# Swapping side chains on a minibinder for an HTH arsR-type domain-containing protein

Our target, an HTH arsR-type domain-containing protein: MTGNVGGFEDPSAEVLGEAAAAFGLLASAARLHLMWALSQGESDVTHLAARVGGALPAVSQHLAKLKLAGLVNCRREGRRQVYYVGDPDVVTVVRVMVGQLTARSQHALAPVRELRGTGG

Our starting binder: PYYEKLLEIAKRFAKKNNNPEINHSRRILIDLVDELASEDEYSDEEIVQIIIEMVILIAEDYPEEAAEIEELLADMRAVLQ

The predicted pose of the binder on its target:
């Protein structure tokens, strides 16, 4: 920690509330999967639904909530609505959290658990 | 086709309802249907089912508005009879 530095003030209650609401939306595996998909590139609702294995109404409502919270945006291309994550910091948060947990679940825990019974 | 009648009902509902989150979800529903209707892959019946299912999901997300959303569903189901 850098300790007490100038300009290192706590966020306002409003900022913390907005951030907590955004993380609350990400506390859904379905919405997190959509954010992961969109962190890799823009897409539309039908391709997103196929990718995450969701029904179109459910995926659309998830995207609506994410868009309302500002985590995704969309633009019209002809008759398509193309969804994307505009903020690279949001992309980074999603990729770090999911990537960290994926790596831990695939590598570190299964063989270590089997070996821990040796003592020591 | 019946999906256009359901869209009209959804549009009238949103003008009466003051909840901005429900109005946002309604706009997303309308855009979804517009996209699906422009594709040859979706029948009128499939689009109707998608509309109904999304309205149900909106009701689940906003239980404090359930009476108004149930009215919307009832109006839509009446059209389908």

Every structure and binding change here was predicted by a computational model, not measured.

## Trial 1: Glu35 to Arg, Met54 to Lys

We began with binder Glu35, in helix 2, which lay near target Asp44 and touched Arg80 and Gln81, and Met54, in helix 3, which rested on target Pro57, Ser60 and Gln61. The predicted call on swapping both: far worse. No reliable complex emerged. Added positive charge may have suited this arginine-rich target poorly, though we couldn't separate the swaps.

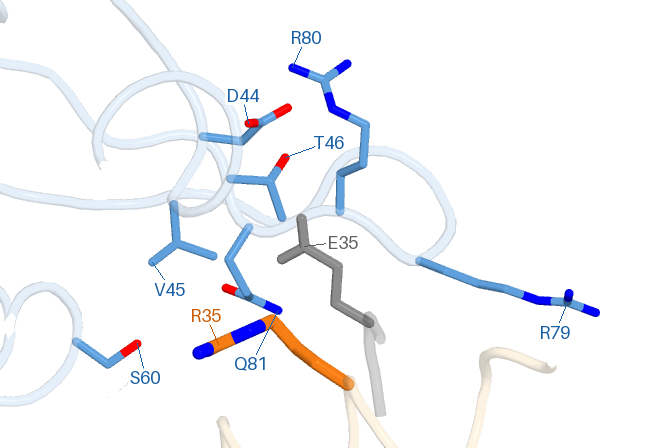
Glu35 to Arg, overlaid on the earlier pose near target Asp44 and Arg80, with the old side chain gray, the new orange and the target blue. Dashes in these pictures mark polar contacts in a single prediction; only those that persist from model to model count as bonds in the text.

## Trial 2: Ile28 to Val, Asp34 to Arg

On helix 2, binder Ile28 leaned on target Ser60 and Ala64, while Asp34 formed a salt bridge with target Arg76. Predicted affinity after these swaps was sharply reduced. The binder's placement became uncertain. Turning a salt bridge into repulsion was the plausible culprit, but it wasn't tested alone.

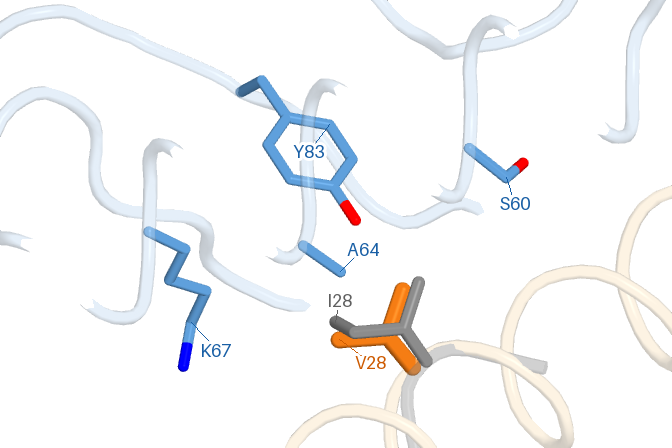
Ile28 to Val, overlaid on the earlier pose beside target Ser60 and Ala64.

## Trial 3: Glu53 to Gly, Ile58 to Met

Over on helix 3, binder Glu53 lay against target Pro57, and Ile58 just grazed target Gln61. Under these swaps, modelled affinity went down steeply. There was no dependable pose to inspect. Glycine removes a side chain and tends to loosen helices, although methionine could also have contributed.

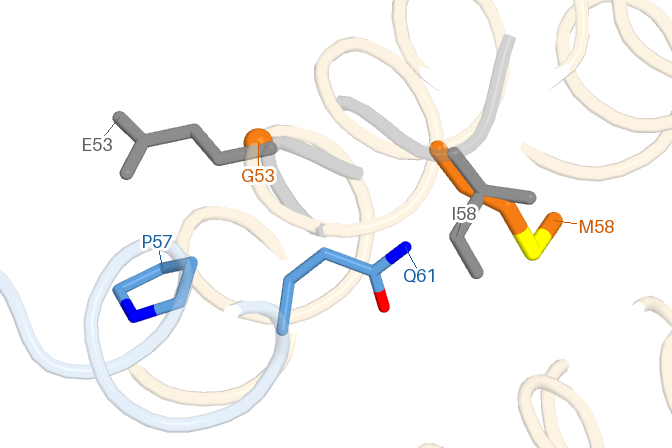
Glu53 to Gly and Ile58 to Met, overlaid on the earlier pose near target Pro57 and Gln61.

## Trial 4: Asp61 to Ile

Binder Asp61, also in helix 3, hydrogen-bonded to target Gln61 and formed a salt bridge with Lys65. What this swap did, basically, was greatly reduce predicted binding. The model couldn't settle on a complex, probably because isoleucine supplies neither interaction.

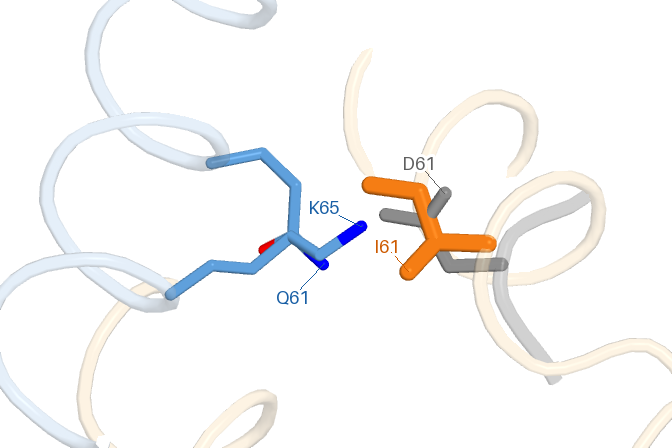
Asp61 to Ile, overlaid on the earlier pose beside target Gln61 and Lys65.

## Trial 5: Ser38 to Val, Asp61 to Asn

Here that same aspartate changed along with binder Ser38, which touched target Arg79 from helix 2. Once both swaps were made, the binder was expected to grip far more loosely than the current lead, still our starting design. Again, no trustworthy pose appeared. Asparagine, like isoleucine, lacks the charge to pair with target Lys65, though valine may have shared the blame.

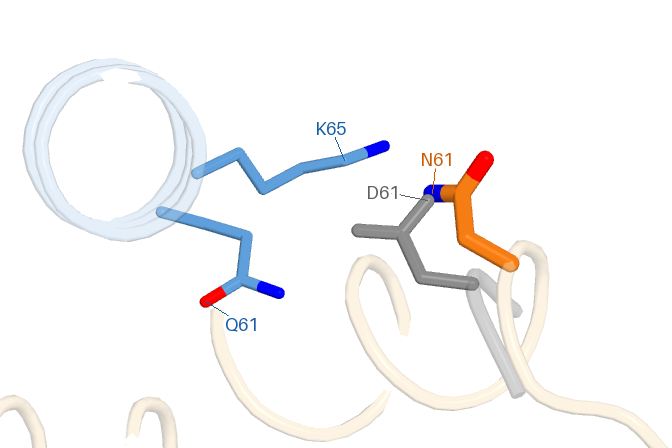
Asp61 to Asn, overlaid on the earlier pose beside target Gln61 and Lys65.

## Trial 6: His24 to Val

Binder His24, in helix 2, touched target Ala64, Lys67 and Leu68, and hydrogen-bonded to the backbone at Ala64 and Leu68. The predicted call: better, making this the current lead. Valine kept only the packing on Ala64 and Leu68, and binder Met54 slipped off target Gln61. A compact, greasy side chain apparently suited this nonpolar patch well enough to outweigh the lost bonds.

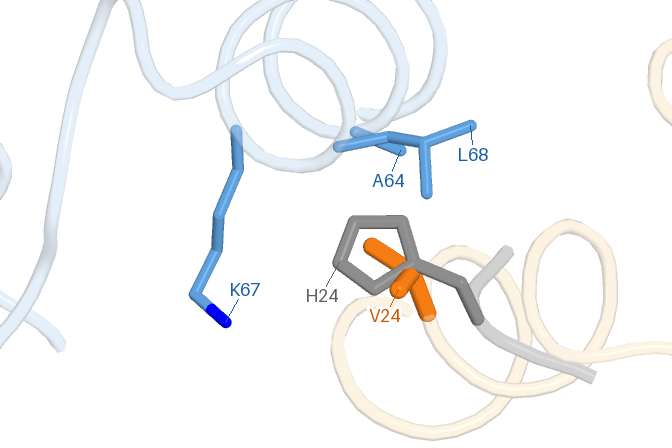
His24 to Val beside target Ala64, Lys67 and Leu68.

## Trial 7: Glu21 to Lys

A turn away, binder Glu21 rested on target Leu68. Predicted affinity after the swap was reduced. Lysine touched the same leucine, so the contacts didn't explain the drop. Perhaps nearby target Lys65 and Lys67 made positive charge unwelcome.

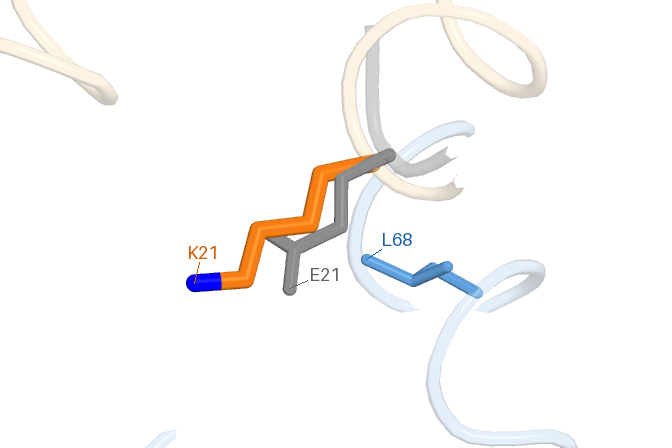
Glu21 to Lys beside target Leu68.

## Trial 8: Leu36 to Phe

Binder Leu36, farther along helix 2, made a hydrophobic contact with target Leu56. Under this swap, computed affinity fell a long way. We got no convincing complex. The rigid ring may have been too bulky for a spot that fitted leucine.

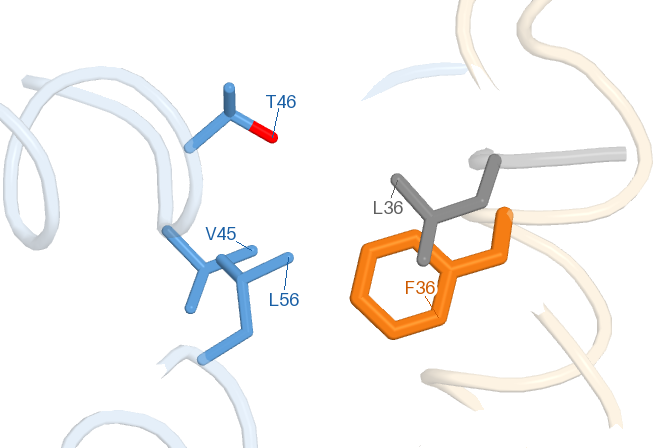
Leu36 to Phe near target Val45, Thr46 and Leu56.

## Trial 9: Glu53 to Gly

Next, binder Glu53, the neighbor of target Pro57, changed by itself. What that did, basically, was cut predicted binding severely. The pose was again uncertain. So glycine alone was enough, presumably through lost packing, lost charge or a floppier helix.

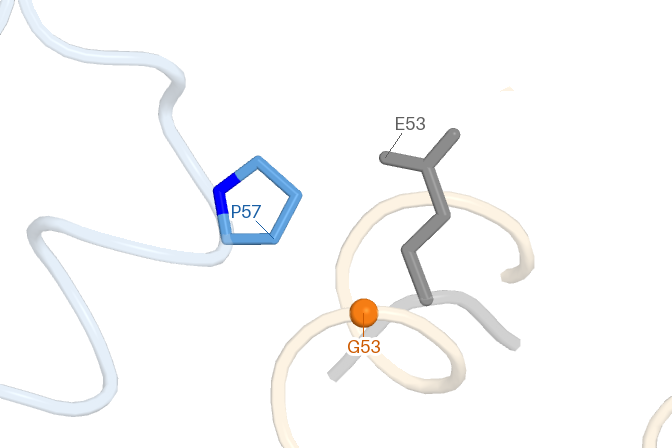
Glu53 to Gly beside target Pro57.

## Trial 10: Met54 to Ile

In the current lead, binder Met54 touched target Ser60. Once it became isoleucine, the modelled grip was looser. The new side chain met target Pro57 and Gln61 instead, while binder Ile28 lost target Ser60 and binder Asp61 lost its hydrogen bond to target Gln61. Isoleucine may have fitted awkwardly among these particular neighbors.

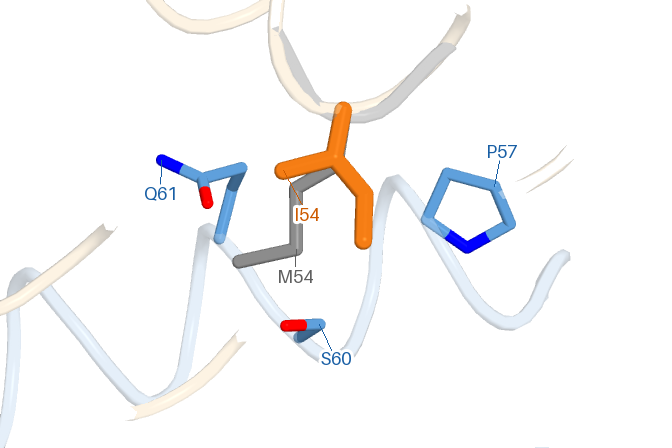
Met54 to Ile near target Pro57, Ser60 and Gln61.

## Trial 11: Ile50 to Leu, Glu53 to Tyr

Binder Ile50 and Glu53 both met target Pro57 from helix 3. The predicted call on this pair: far worse. With no credible pose, we could only guess that reshaping the proline's cradle, or again losing the glutamate, was costly.

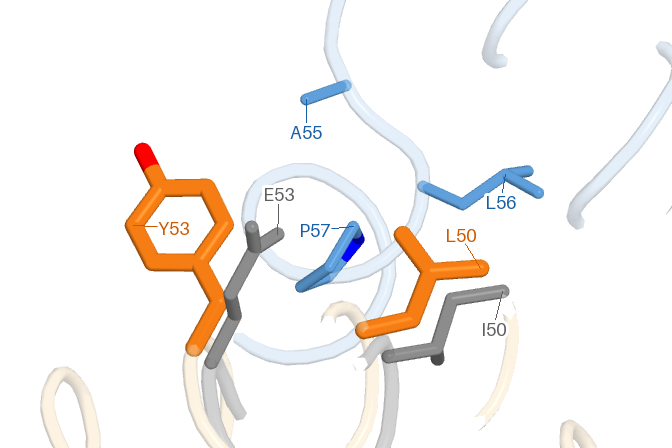
Ile50 to Leu and Glu53 to Tyr near target Leu56 and Pro57.

## Trial 12: Ser25 to Leu

Binder Ser25, in helix 2, hydrogen-bonded to target Gln61. Expected affinity after the swap was much reduced. The model found no firm placement. Leucine has no hydroxyl for that bond and probably crowded the site too.

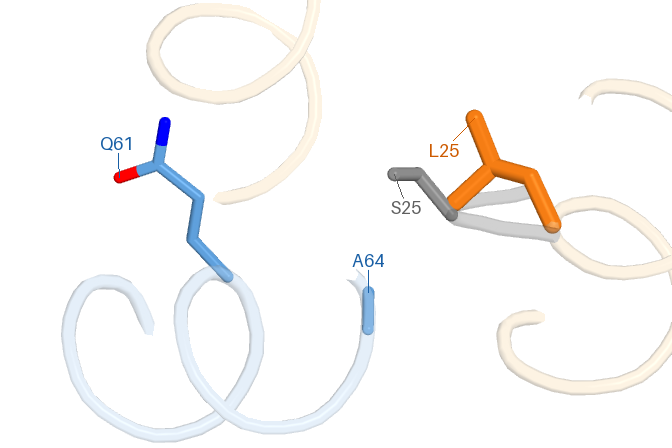
Ser25 to Leu near target Gln61 and Ala64.

## Trial 13: Glu35 to Gln

Binder Glu35 now touched target Arg79 and Arg80, still close to the like charge of Asp44. Under this swap, predicted affinity went up, and Gln35 joined Val24 in the current lead. Glutamine hydrogen-bonded to target Asp44 and Thr46 and stayed against Arg80, while binder Met54 regained target Pro57. A neutral amide likely relieved the repulsion without adding positive charge beside the arginines, as Arg35 had.

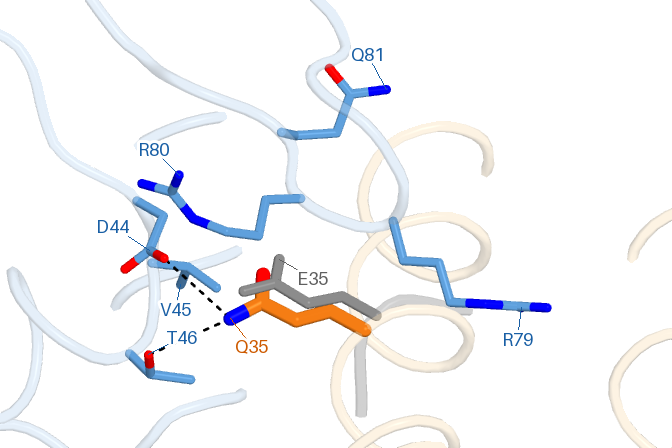
Glu35 to Gln among target Asp44, Thr46, Arg79 and Arg80.

## Trial 14: Ile28 to Val, Met54 to Val

Binder Ile28 sat on target Ser60 and Ala64, and Met54 on target Pro57 and Ser60. What these swaps did, basically, was boost predicted binding, so both entered the current lead. Val28 kept isoleucine's contacts, and Val54 met target Pro57 and Gln61. That glutamine gained a hydrogen bond to the backbone of binder Ser25 and packing from binder Ile58, but lost its bond to binder Asp61.

Smaller side chains may have let the helices settle together. Ile54 had touched the same partners and fared worse, so contacts alone weren't the explanation, and neither valine could take sole credit.

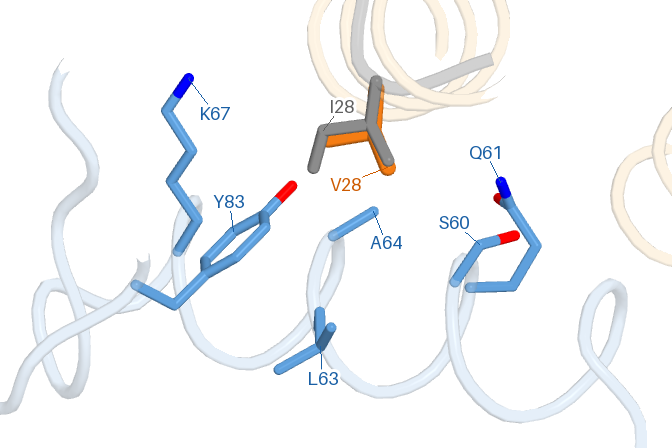
Ile28 to Val near target Ser60, Gln61 and Ala64.

## Trial 15: Glu21 to Arg, Glu39 to His

On helix 2, binder Glu21 touched target Leu68, and Glu39 sat near the negative charge of target Asp44. Once both were swapped, the binder was predicted to hold on far more loosely than the current lead. Arg21 still reached Leu68, but His39 found no stable partner. Binder Asp31, Asp34 and Gln35 lost their links to target Arg76, Arg79 and Thr46, respectively. As with Lys21, a more positive binder may have been the problem, though neither swap was isolated.

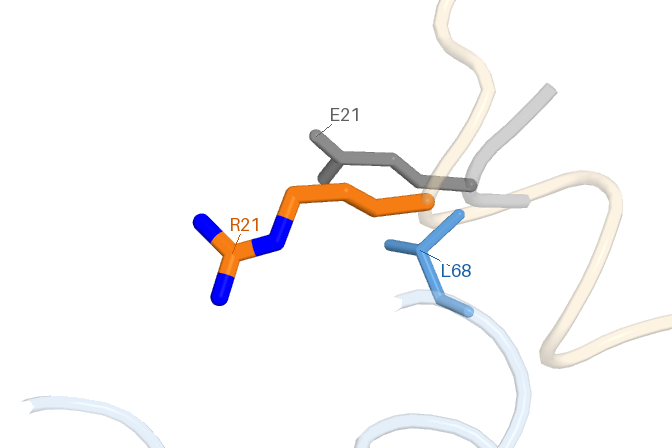
Glu21 to Arg beside target Leu68.

## Trial 16: Val28 to Phe, Ser38 to Gly

Binder Val28 nestled against target Ser60 and Ala64, and Ser38 against target Arg79. The predicted call: far worse. Phenylalanine reached target Leu63, Ala64, Lys67 and Tyr83, but glycine hardly brushed Arg79, and the backbone of binder Ser25 lost its bond to target Gln61. The ring may have wedged the surfaces apart, or glycine may have weakened helix 2.

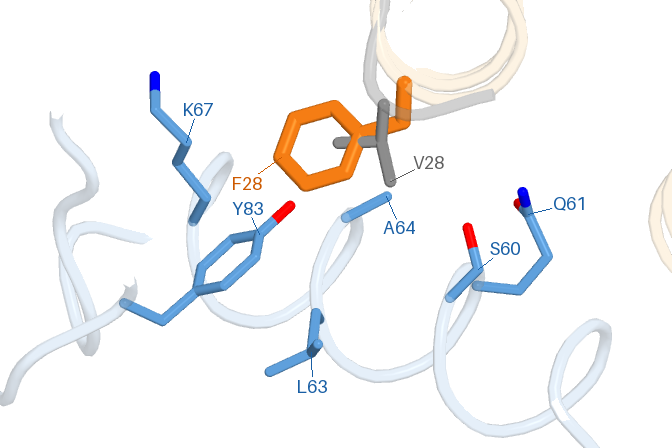
Val28 to Phe near target Leu63, Ala64, Lys67 and Tyr83.

## What this target wants

The best design came from trial 14 and carried Val24, Val28, Gln35 and Val54. Its interface was confidently modelled, and its predicted binding was far better than at the start.

Its sequence: PYYEKLLEIAKRFAKKNNNPEINVSRRVLIDLVDQLASEDEYSDEEIVQIIIEVVILIAEDYPEEAAEIEELLADMRAVLQ

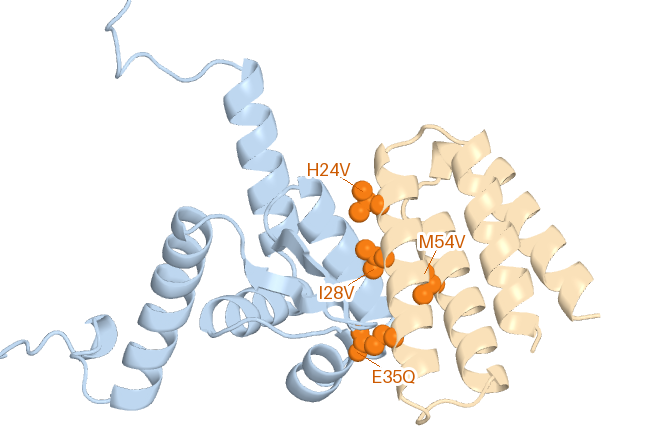
The final complex, with the target pale blue, the binder pale orange and the changed side chains as orange spheres.

The predictions favored compact hydrophobic side chains at binder positions 24, 28 and 54, facing the target helix from Pro57 to Leu68, with the last two improving as a pair. They favored keeping binder Leu36 against target Leu56, and Ile50 and Glu53 against target Pro57. Binder Leu32 on target Val45 and Leu57 on target Pro57 added packing but went untested.

Among the polar positions, they favored a small hydrogen-bonding residue at binder 25 for target Gln61, and a neutral amide at binder 35 beside target Asp44 and Thr46. The best design also kept binder Asp31 and Asp34 paired with target Arg76, and binder Asp61 with target Lys65.

The things to avoid, by these predictions, were added positive charge, glycine in the contact helices and bulky aromatic rings, though much of that evidence came from paired swaps.